User: Here are the sequences.

Target, a helix-turn-helix transcriptional regulator from Candidatus Saccharibacteria, possibly a single domain: MTRTAHKRSACPISYSLDLFGDKWTLLIMRDVLLFGRCYFREFARDERIASNILADRLARLESAGLLDKQRDPLQGNQYIYSPTDSSWQLLPLLVELLFWGACADPHAAVSDDYRTTIAQEKDLLKQEIMLAAKTGTFVDYYHNTMGIQG

Starting nanobody: QVQLQESGGGLVQPGGSLRLSCAASGDTGSLVTMGWYRQAPGHQRELVAVKFALLFILYTESVKGRFTISRDNARKMVYLQMNSLKPEDTAVYYCNAGSLSFRGGRLDVYEYWGQGTQVTVSS

Folding the sequences together gives this model.
Amino acid sequence: MTRTAHKRSACPISYSLDLFGDKWTLLIMRDVLLFGRCYFREFARDERIASNILADRLARLESAGLLDKQRDPLQGNQYIYSPTDSSWQLLPLLVELLFWGACADPHAAVSDDYRTTIAQEKDLLKQEIMLAAKTGTFVDYYHNTMGIQG
Amino acid sequence: QVQLQESGGGLVQPGGSLRLSCAASGDTGSLVTMGWYRQAPGHQRELVAVKFALLFILYTESVKGRFTISRDNARKMVYLQMNSLKPEDTAVYYCNAGSLSFRGGRLDVYEYWGQGTQVTVSS
Repeated sequence: MTRTAHKRSACPISYSLDLFGDKWTLLIMRDVLLFGRCYFREFARDERIASNILADRLARLESAGLLDKQRDPLQGNQYIYSPTDSSWQLLPLLVELLFWGACADPHAAVSDDYRTTIAQEKDLLKQEIMLAAKTGTFVDYYHNTMGIQG
Repeated sequence: QVQLQESGGGLVQPGGSLRLSCAASGDTGSLVTMGWYRQAPGHQRELVAVKFALLFILYTESVKGRFTISRDNARKMVYLQMNSLKPEDTAVYYCNAGSLSFRGGRLDVYEYWGQGTQVTVSS
């Protein structure tokens, strides 16, 4: 097929898919923003991502200004990946994806009480998750409200 | 702005009980968390318990099973029932509340603090 020099459409969702339109990139952002993970070895561990793909996705996120990469001052042979102001703008999106998946998949690892809370108190629950993420308490929040895997 | 006022501190013998109360006033509609921290002389302020507006509660390990936090969202009150008190629970207890702002693409956390109430556990 002859490739034209192109932008795809001017649709903002199309732009977002150029960065996030794969299986792993938003899960890396989940690991950083919700679970407070910051080391290469921690990212997407249960998703069977190949190391070269993970390295490529982290580099793309850094180039997009969604992660800062710094040498670990305590262990100089590894890097710490940190969120930026721009990456925190994604947190509401991740929470809505979580809610949709929790309600759409009957086998999702969430309780029926949690699904009921999403249906009845969505805006407040979203604020709670975002506060827990920003303050570093989401892992405890998750284990105590959703009761499933971290 | 949110103002927090604690009450219920005092002197109690080991094994005794106290109930702390905290009232929030002002712009309280945005509060997501209310809870309690404590600070003993020469120590950093530490979390005791926090209650989110829905169901989530977090306790520091040393108080689990002895302290119970409860929250009245409608009245903007939080309570700490402290049972089986020990001398190491002696501290100034501070009411704390948290809110979240997502404005202009920025996610900001705001914290509010009371002035503290003294709890002393001694024979």

Where does the nanobody sit?

Model: On a mostly helical surface. CDR1 lies by target L131, CDR2 gathers around target E128 and Y141, and CDR3 stretches from target Q89 to T135. Numbering is sequential along each chain, not an antibody scheme. All structures and binding effects here are computed, with nothing measured. Each candidate is compared with the parent, the best design so far, and swaps always refer to the nanobody.

User: What does I57S+L100Y do?

Model: I57 in CDR2 has no stable contact, while L100 in CDR3 rests on target Q127, M130 and L131. The modelled interface deteriorates sharply. No reliable pose emerges. Tyrosine may be too bulky there, but the swaps cannot be separated.

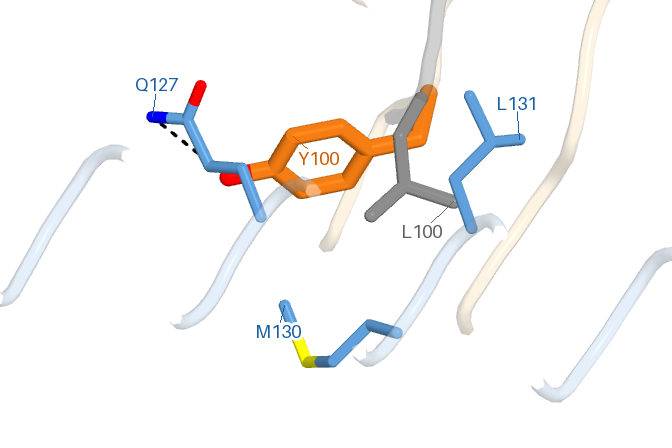
L100Y beside target Q127, M130 and L131, with the old side chain gray, the new one orange and target residues blue. In every panel, a dashed line is a polar contact in that particular model; the text counts only contacts that most of the models share.

User: And F52G+F102W?

Model: F52 in CDR2 touches target E128, A132 and Y141; F102 in CDR3 touches target Q89 and P92. The pair is computed to be favorable and becomes the parent. The larger W102 ring adds target W88. G52 only grazes E128, but the backbones of binder L55 and F56 now hydrogen-bond to it, so removing the ring may let the loop settle. Either swap could supply the gain.

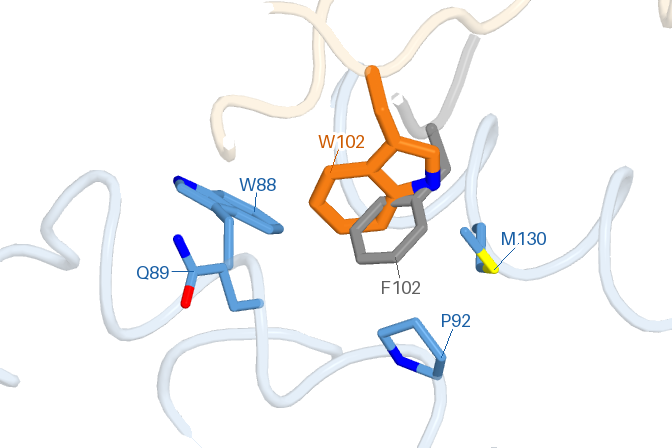
F102W with target W88, Q89, P92 and M130.

User: How about G52N+L58Q+W102T?

Model: G52 skims target E128, L58 in CDR2 lies on target T137 and D140, and W102 covers target W88, Q89 and P92. Here the modelled interface deteriorates. N52 presses on E128, whose bonds to binder L55 and F56 vanish. Q58 loses its hold, and little T102 just brushes target M130. Each loss could contribute.

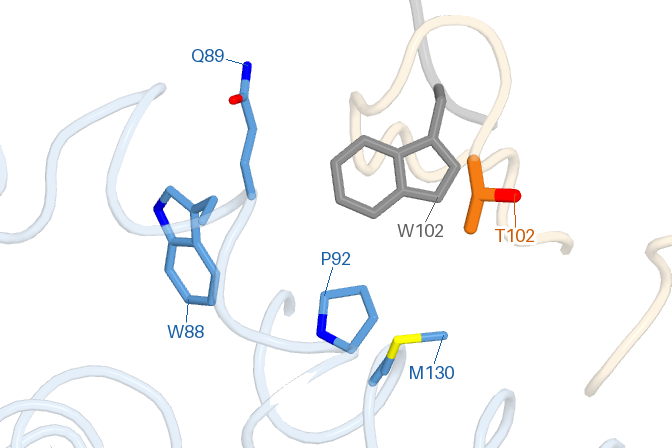
W102T with target W88, Q89, P92 and M130.

User: What about L54K+F56Y+L100W?

Model: In CDR2, L54 contacts target T117, E121, L124 and L125, and F56 contacts target E128, T137 and Y141; both backbones bond to E128. L100 sits on target Q127, M130 and L131. This candidate is computed to be strongly unfavorable. With no dependable pose, I can only suspect that charge or bulk disrupts these hydrophobic contacts.

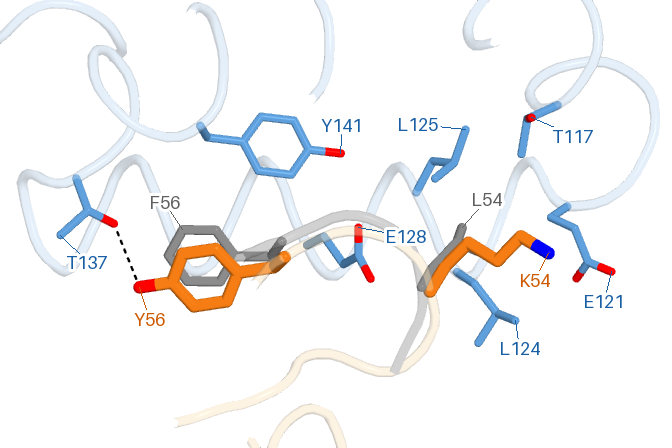
F56Y and L54K with target L124, L125, E128 and Y141.

User: F56R+S99K?

Model: F56 lies against target E128, T137 and Y141, and S99 in CDR3 grazes target L131. The change is computed to be unfavorable. R56 keeps Y141 and the backbone bond to E128, and hydrogen-bonds to T137, while K99 finds no lasting partner. A polar bond may be poor compensation for an aromatic ring.

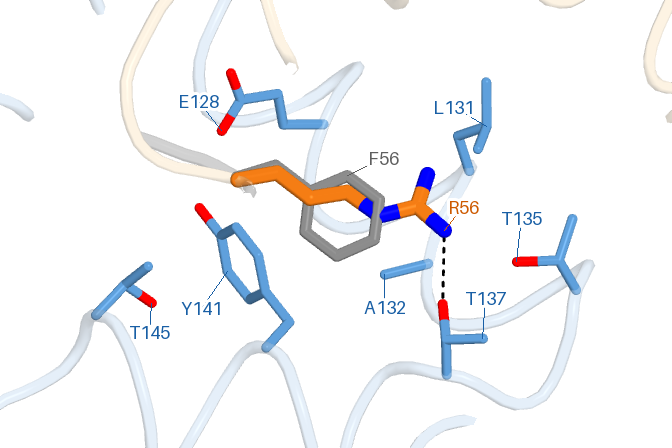
F56R with target E128, T137 and Y141.

User: What happens with L58E+R106K?

Model: L58 rests on target T137 and D140, and R106 in CDR3 on target D85. The modelled interface deteriorates. K106 preserves both the charge and the contact, whereas E58 puts a negative charge beside D140, making repulsion the likelier cause.

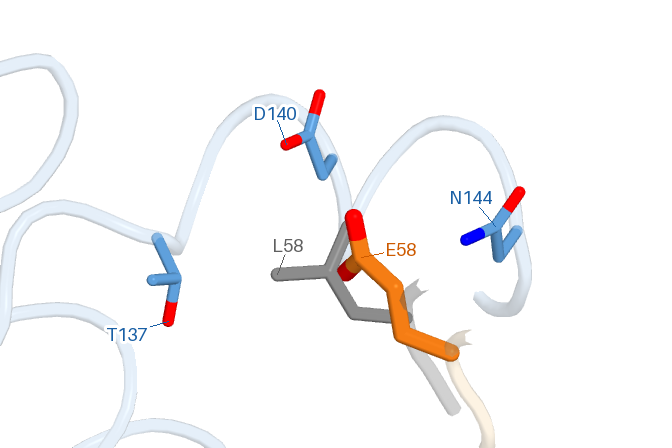
L58E with target T137, D140 and N144.

User: And G52R+L58H?

Model: G52 is just within reach of target E128, and L58 meets target T137 and D140. Together the swaps are computed to be unfavorable. R52 lies against target E128 and Y141, H58 skims target N144, and the pose shifts. Binder L54 loses target L124, L125 and its E128 bond, suggesting that arginine pushes the loop aside.

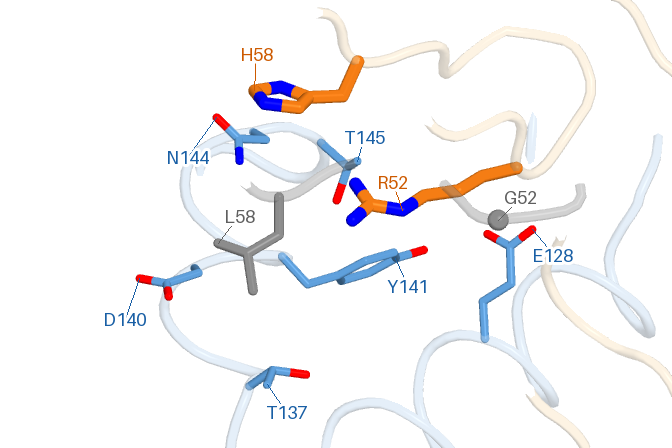
G52R and L58H with target E128, D140, Y141 and N144.

User: L54V alone?

Model: L54 touches target T117, E121, L124 and L125, with its backbone bonded to E128. The modelled interface improves, and V54 is carried forward. Valine keeps all those partners, while binder F56 gains target I129, F138 and T145. The shorter side chain probably lets the neighboring ring sit deeper.

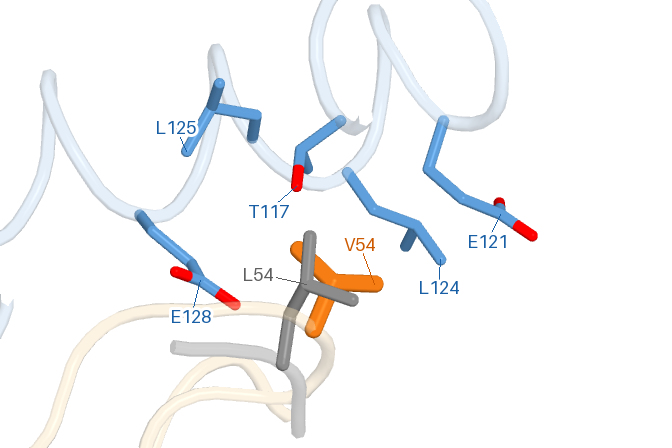
L54V with target T117, E121, L124, L125 and E128.

User: What does L100H+R106L do?

Model: L100 covers target Q127, M130 and L131, and R106 meets target D85. The modelled interface deteriorates severely, leaving no trustworthy pose. A more polar side chain on a greasy patch and a lost positive charge near D85 are both plausible causes.

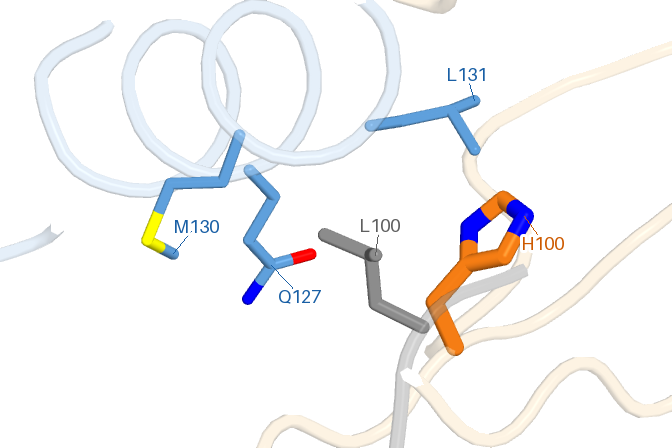
L100H with target Q127, M130 and L131.

User: I57P?

Model: In this parent, the I57 backbone hydrogen-bonds to target T145. The swap is computed to be about neutral, so the parent stays. P57 has no stable contact, and binder F56 loses its E128 bond, but binder L55 picks up target E128 and Y141. Gains and losses may cancel.

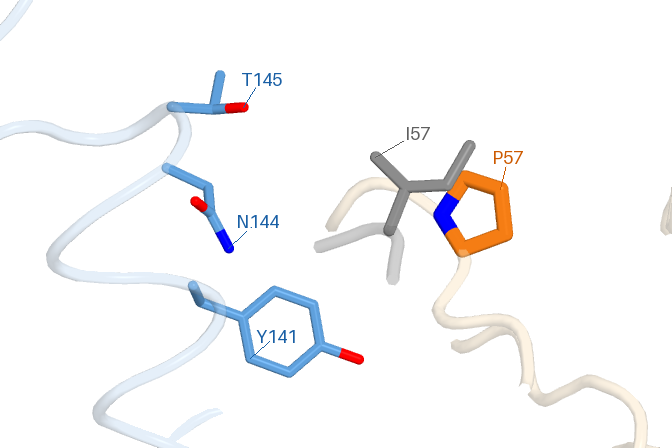
I57P with target Y141, N144 and T145.

User: How about I57V+Y59H+L100R?

Model: I57 bonds to target T145, Y59 in CDR2 grazes target N144, and L100 lies on target Q127, M130 and L131. The combination is computed to be highly unfavorable. No pose is convincing. Since position 57 tolerates even proline, suspicion falls on arginine against the hydrophobic patch, though Y59H could contribute.

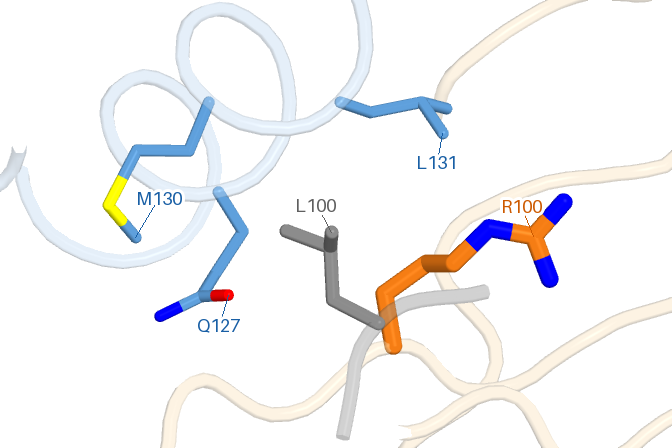
L100R with target Q127, M130 and L131.

User: L58Q+Y59R?

Model: L58 now contacts target D140, Y141 and N144, which Y59 also brushes. With this pair, the modelled interface deteriorates. Q58 hydrogen-bonds to D140, R59 has no steady partner, and binder F56 loses target I129 and A132. The new bond apparently cannot replace the lost packing.

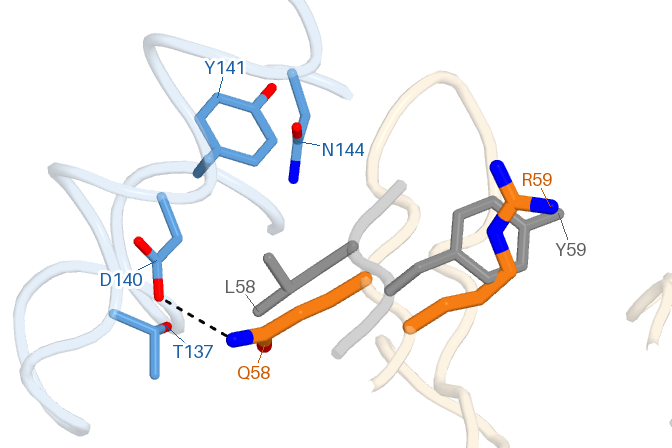
L58Q and Y59R with target D140, Y141 and N144.

User: What about L58W?

Model: L58 fits against target D140, Y141 and N144. Tryptophan is computed to be unfavorable. It only skims D140 and N144, while binder V54 loses target L125 and binder F56 loses target I129. Hydrophobicity alone seems insufficient without leucine's shape.

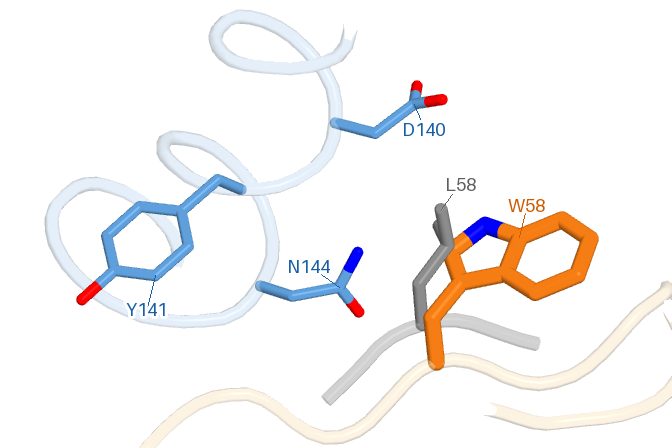
L58W with target D140, Y141 and N144.

User: And G52P?

Model: G52 makes only glancing contact with target E128. The modelled interface deteriorates greatly. P52 touches target E128 and Y141, but binder F56 loses its E128 bond. I57P loses that too without harm, so proline's rigid ring may additionally deny this loop the space or backbone shape that glycine allows.

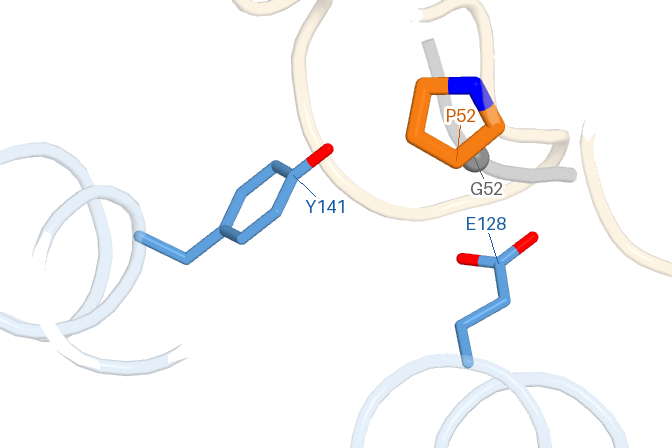
G52P with target E128 and Y141.

User: T33S+G98L+R106K?

Model: T33 in CDR1 grazes target L131 and Y141, G98 in CDR3 grazes target L131, and R106 meets target D85. This set is computed to be favorable and becomes the parent. L98 packs against L131, as does binder V109, while S33 still skims it and K106 keeps D85. Better burial of L131 is a plausible reason, though no swap is isolated.

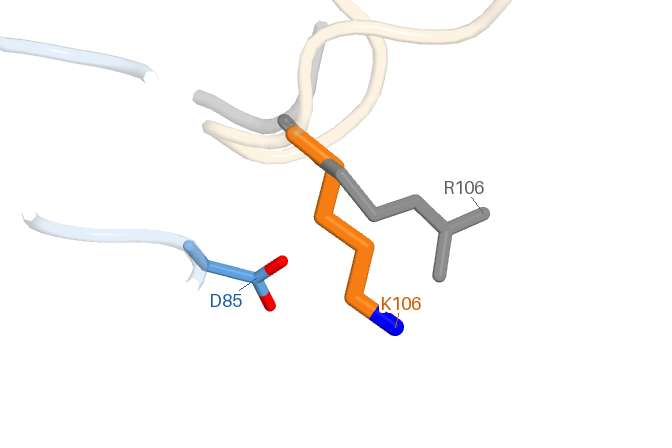
R106K with target D85.

User: What does V50Y+L55K+W102Q do?

Model: In CDR2, V50 touches target Y141, and L55 touches target Y114, L125 and T145, its backbone bonded to E128. W102 covers target Q89, P92 and M130. The modelled interface is essentially unchanged, and the parent stays. Y50 and Q102 make only faint contacts, but K55 keeps the E128 bond and forms a salt bridge with target D113, perhaps offsetting the lost packing.

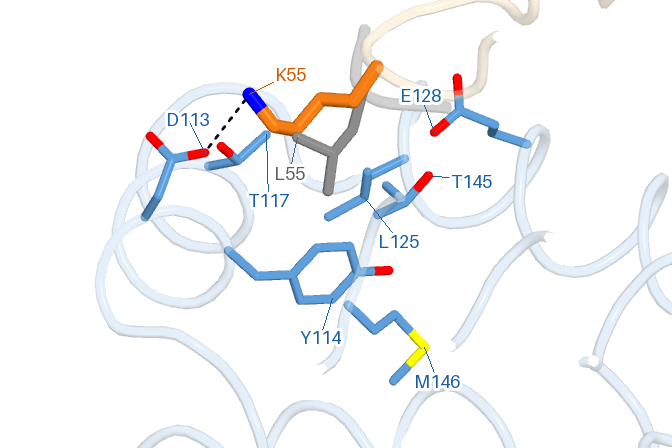
L55K with target D113, T117, E128 and T145.

User: V54I+L55N?

Model: V54 contacts target T117, E121, L124 and L125, and L55 contacts target Y114, L125 and T145; both bond to E128. The pair is computed to be very unfavorable. I54 keeps its partners, but N55 loses Y114 and L125, and binder F56 loses target I129 and F138. Asparagine may give up packing without lysine's compensating salt bridge, and isoleucine may crowd F56.

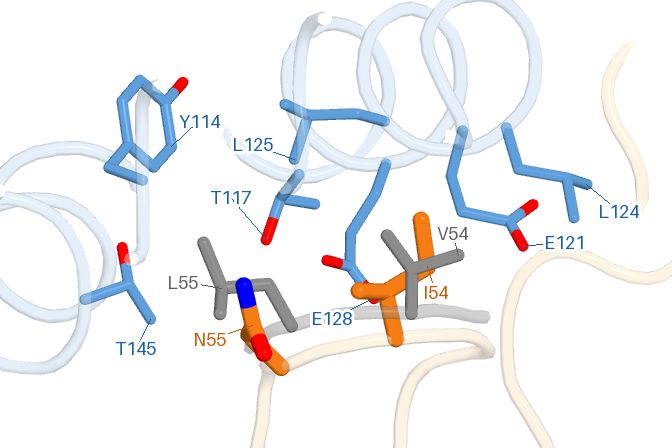
V54I and L55N with target Y114, L124, L125 and E128.

User: And I57L+L98F+K106E?

Model: I57 brushes target Y141, L98 rests on target L131, and K106 meets target D85. The modelled interface deteriorates. L57 gains a backbone bond to target T145 and F98 adds target T135, but E106 sets like charges together at D85, and binder L107 loses its bond to target K134. Repulsion is a likely contributor.

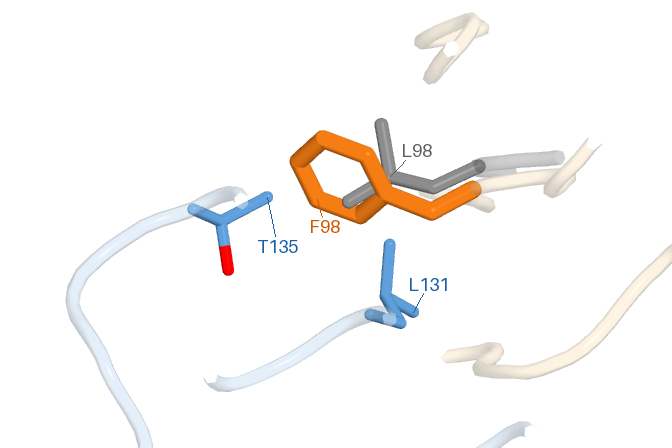
L98F with target L131 and T135.

User: Which design comes out best?

Model: The one carrying T33S+F52G+L54V+G98L+F102W+R106K. Its modelled interface is confident and greatly improved over the start.

Its sequence: QVQLQESGGGLVQPGGSLRLSCAASGDTGSLVSMGWYRQAPGHQRELVAVKGAVLFILYTESVKGRFTISRDNARKMVYLQMNSLKPEDTAVYYCNALSLSWRGGKLDVYEYWGQGTQVTVSS

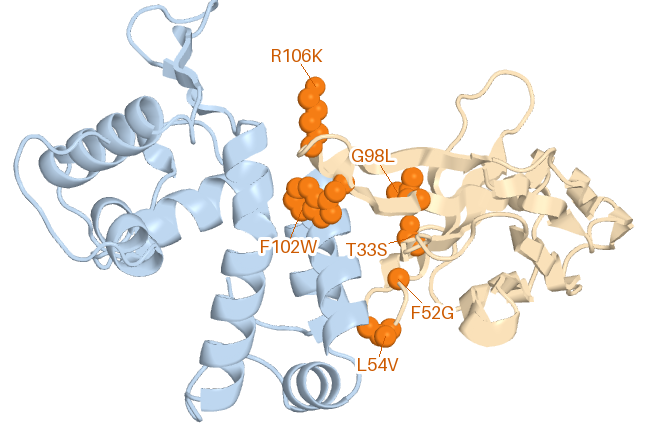
The whole final complex, with the target pale blue, the binder pale orange and side chains that differ from the start as orange spheres.

User: So what does this target want?

Model: The predictions favor a CDR2 whose backbone at 53 to 56 hydrogen-bonds to target E128. That goes with glycine at 52, compact valine at 54 against target L124 and L125, and phenylalanine at 56 among target I129, F138 and Y141. Leucine suits 55 and 58, although lysine at 55 is tolerated in one combination. Position 57 appears more forgiving.

Around target M130 and L131, they favor aliphatic side chains at binder positions 32, 98, 100, 107 and 109. Tryptophan at 102 by target P92 and a positive charge at 106 by target D85 complete the interface, though neither is tested alone.

They disfavor proline at 52, tryptophan or polar residues at 58, and acids facing target D85 or D140. Replacing L100 also looks risky: every candidate that does so loses a reliable pose, although each carries other swaps too.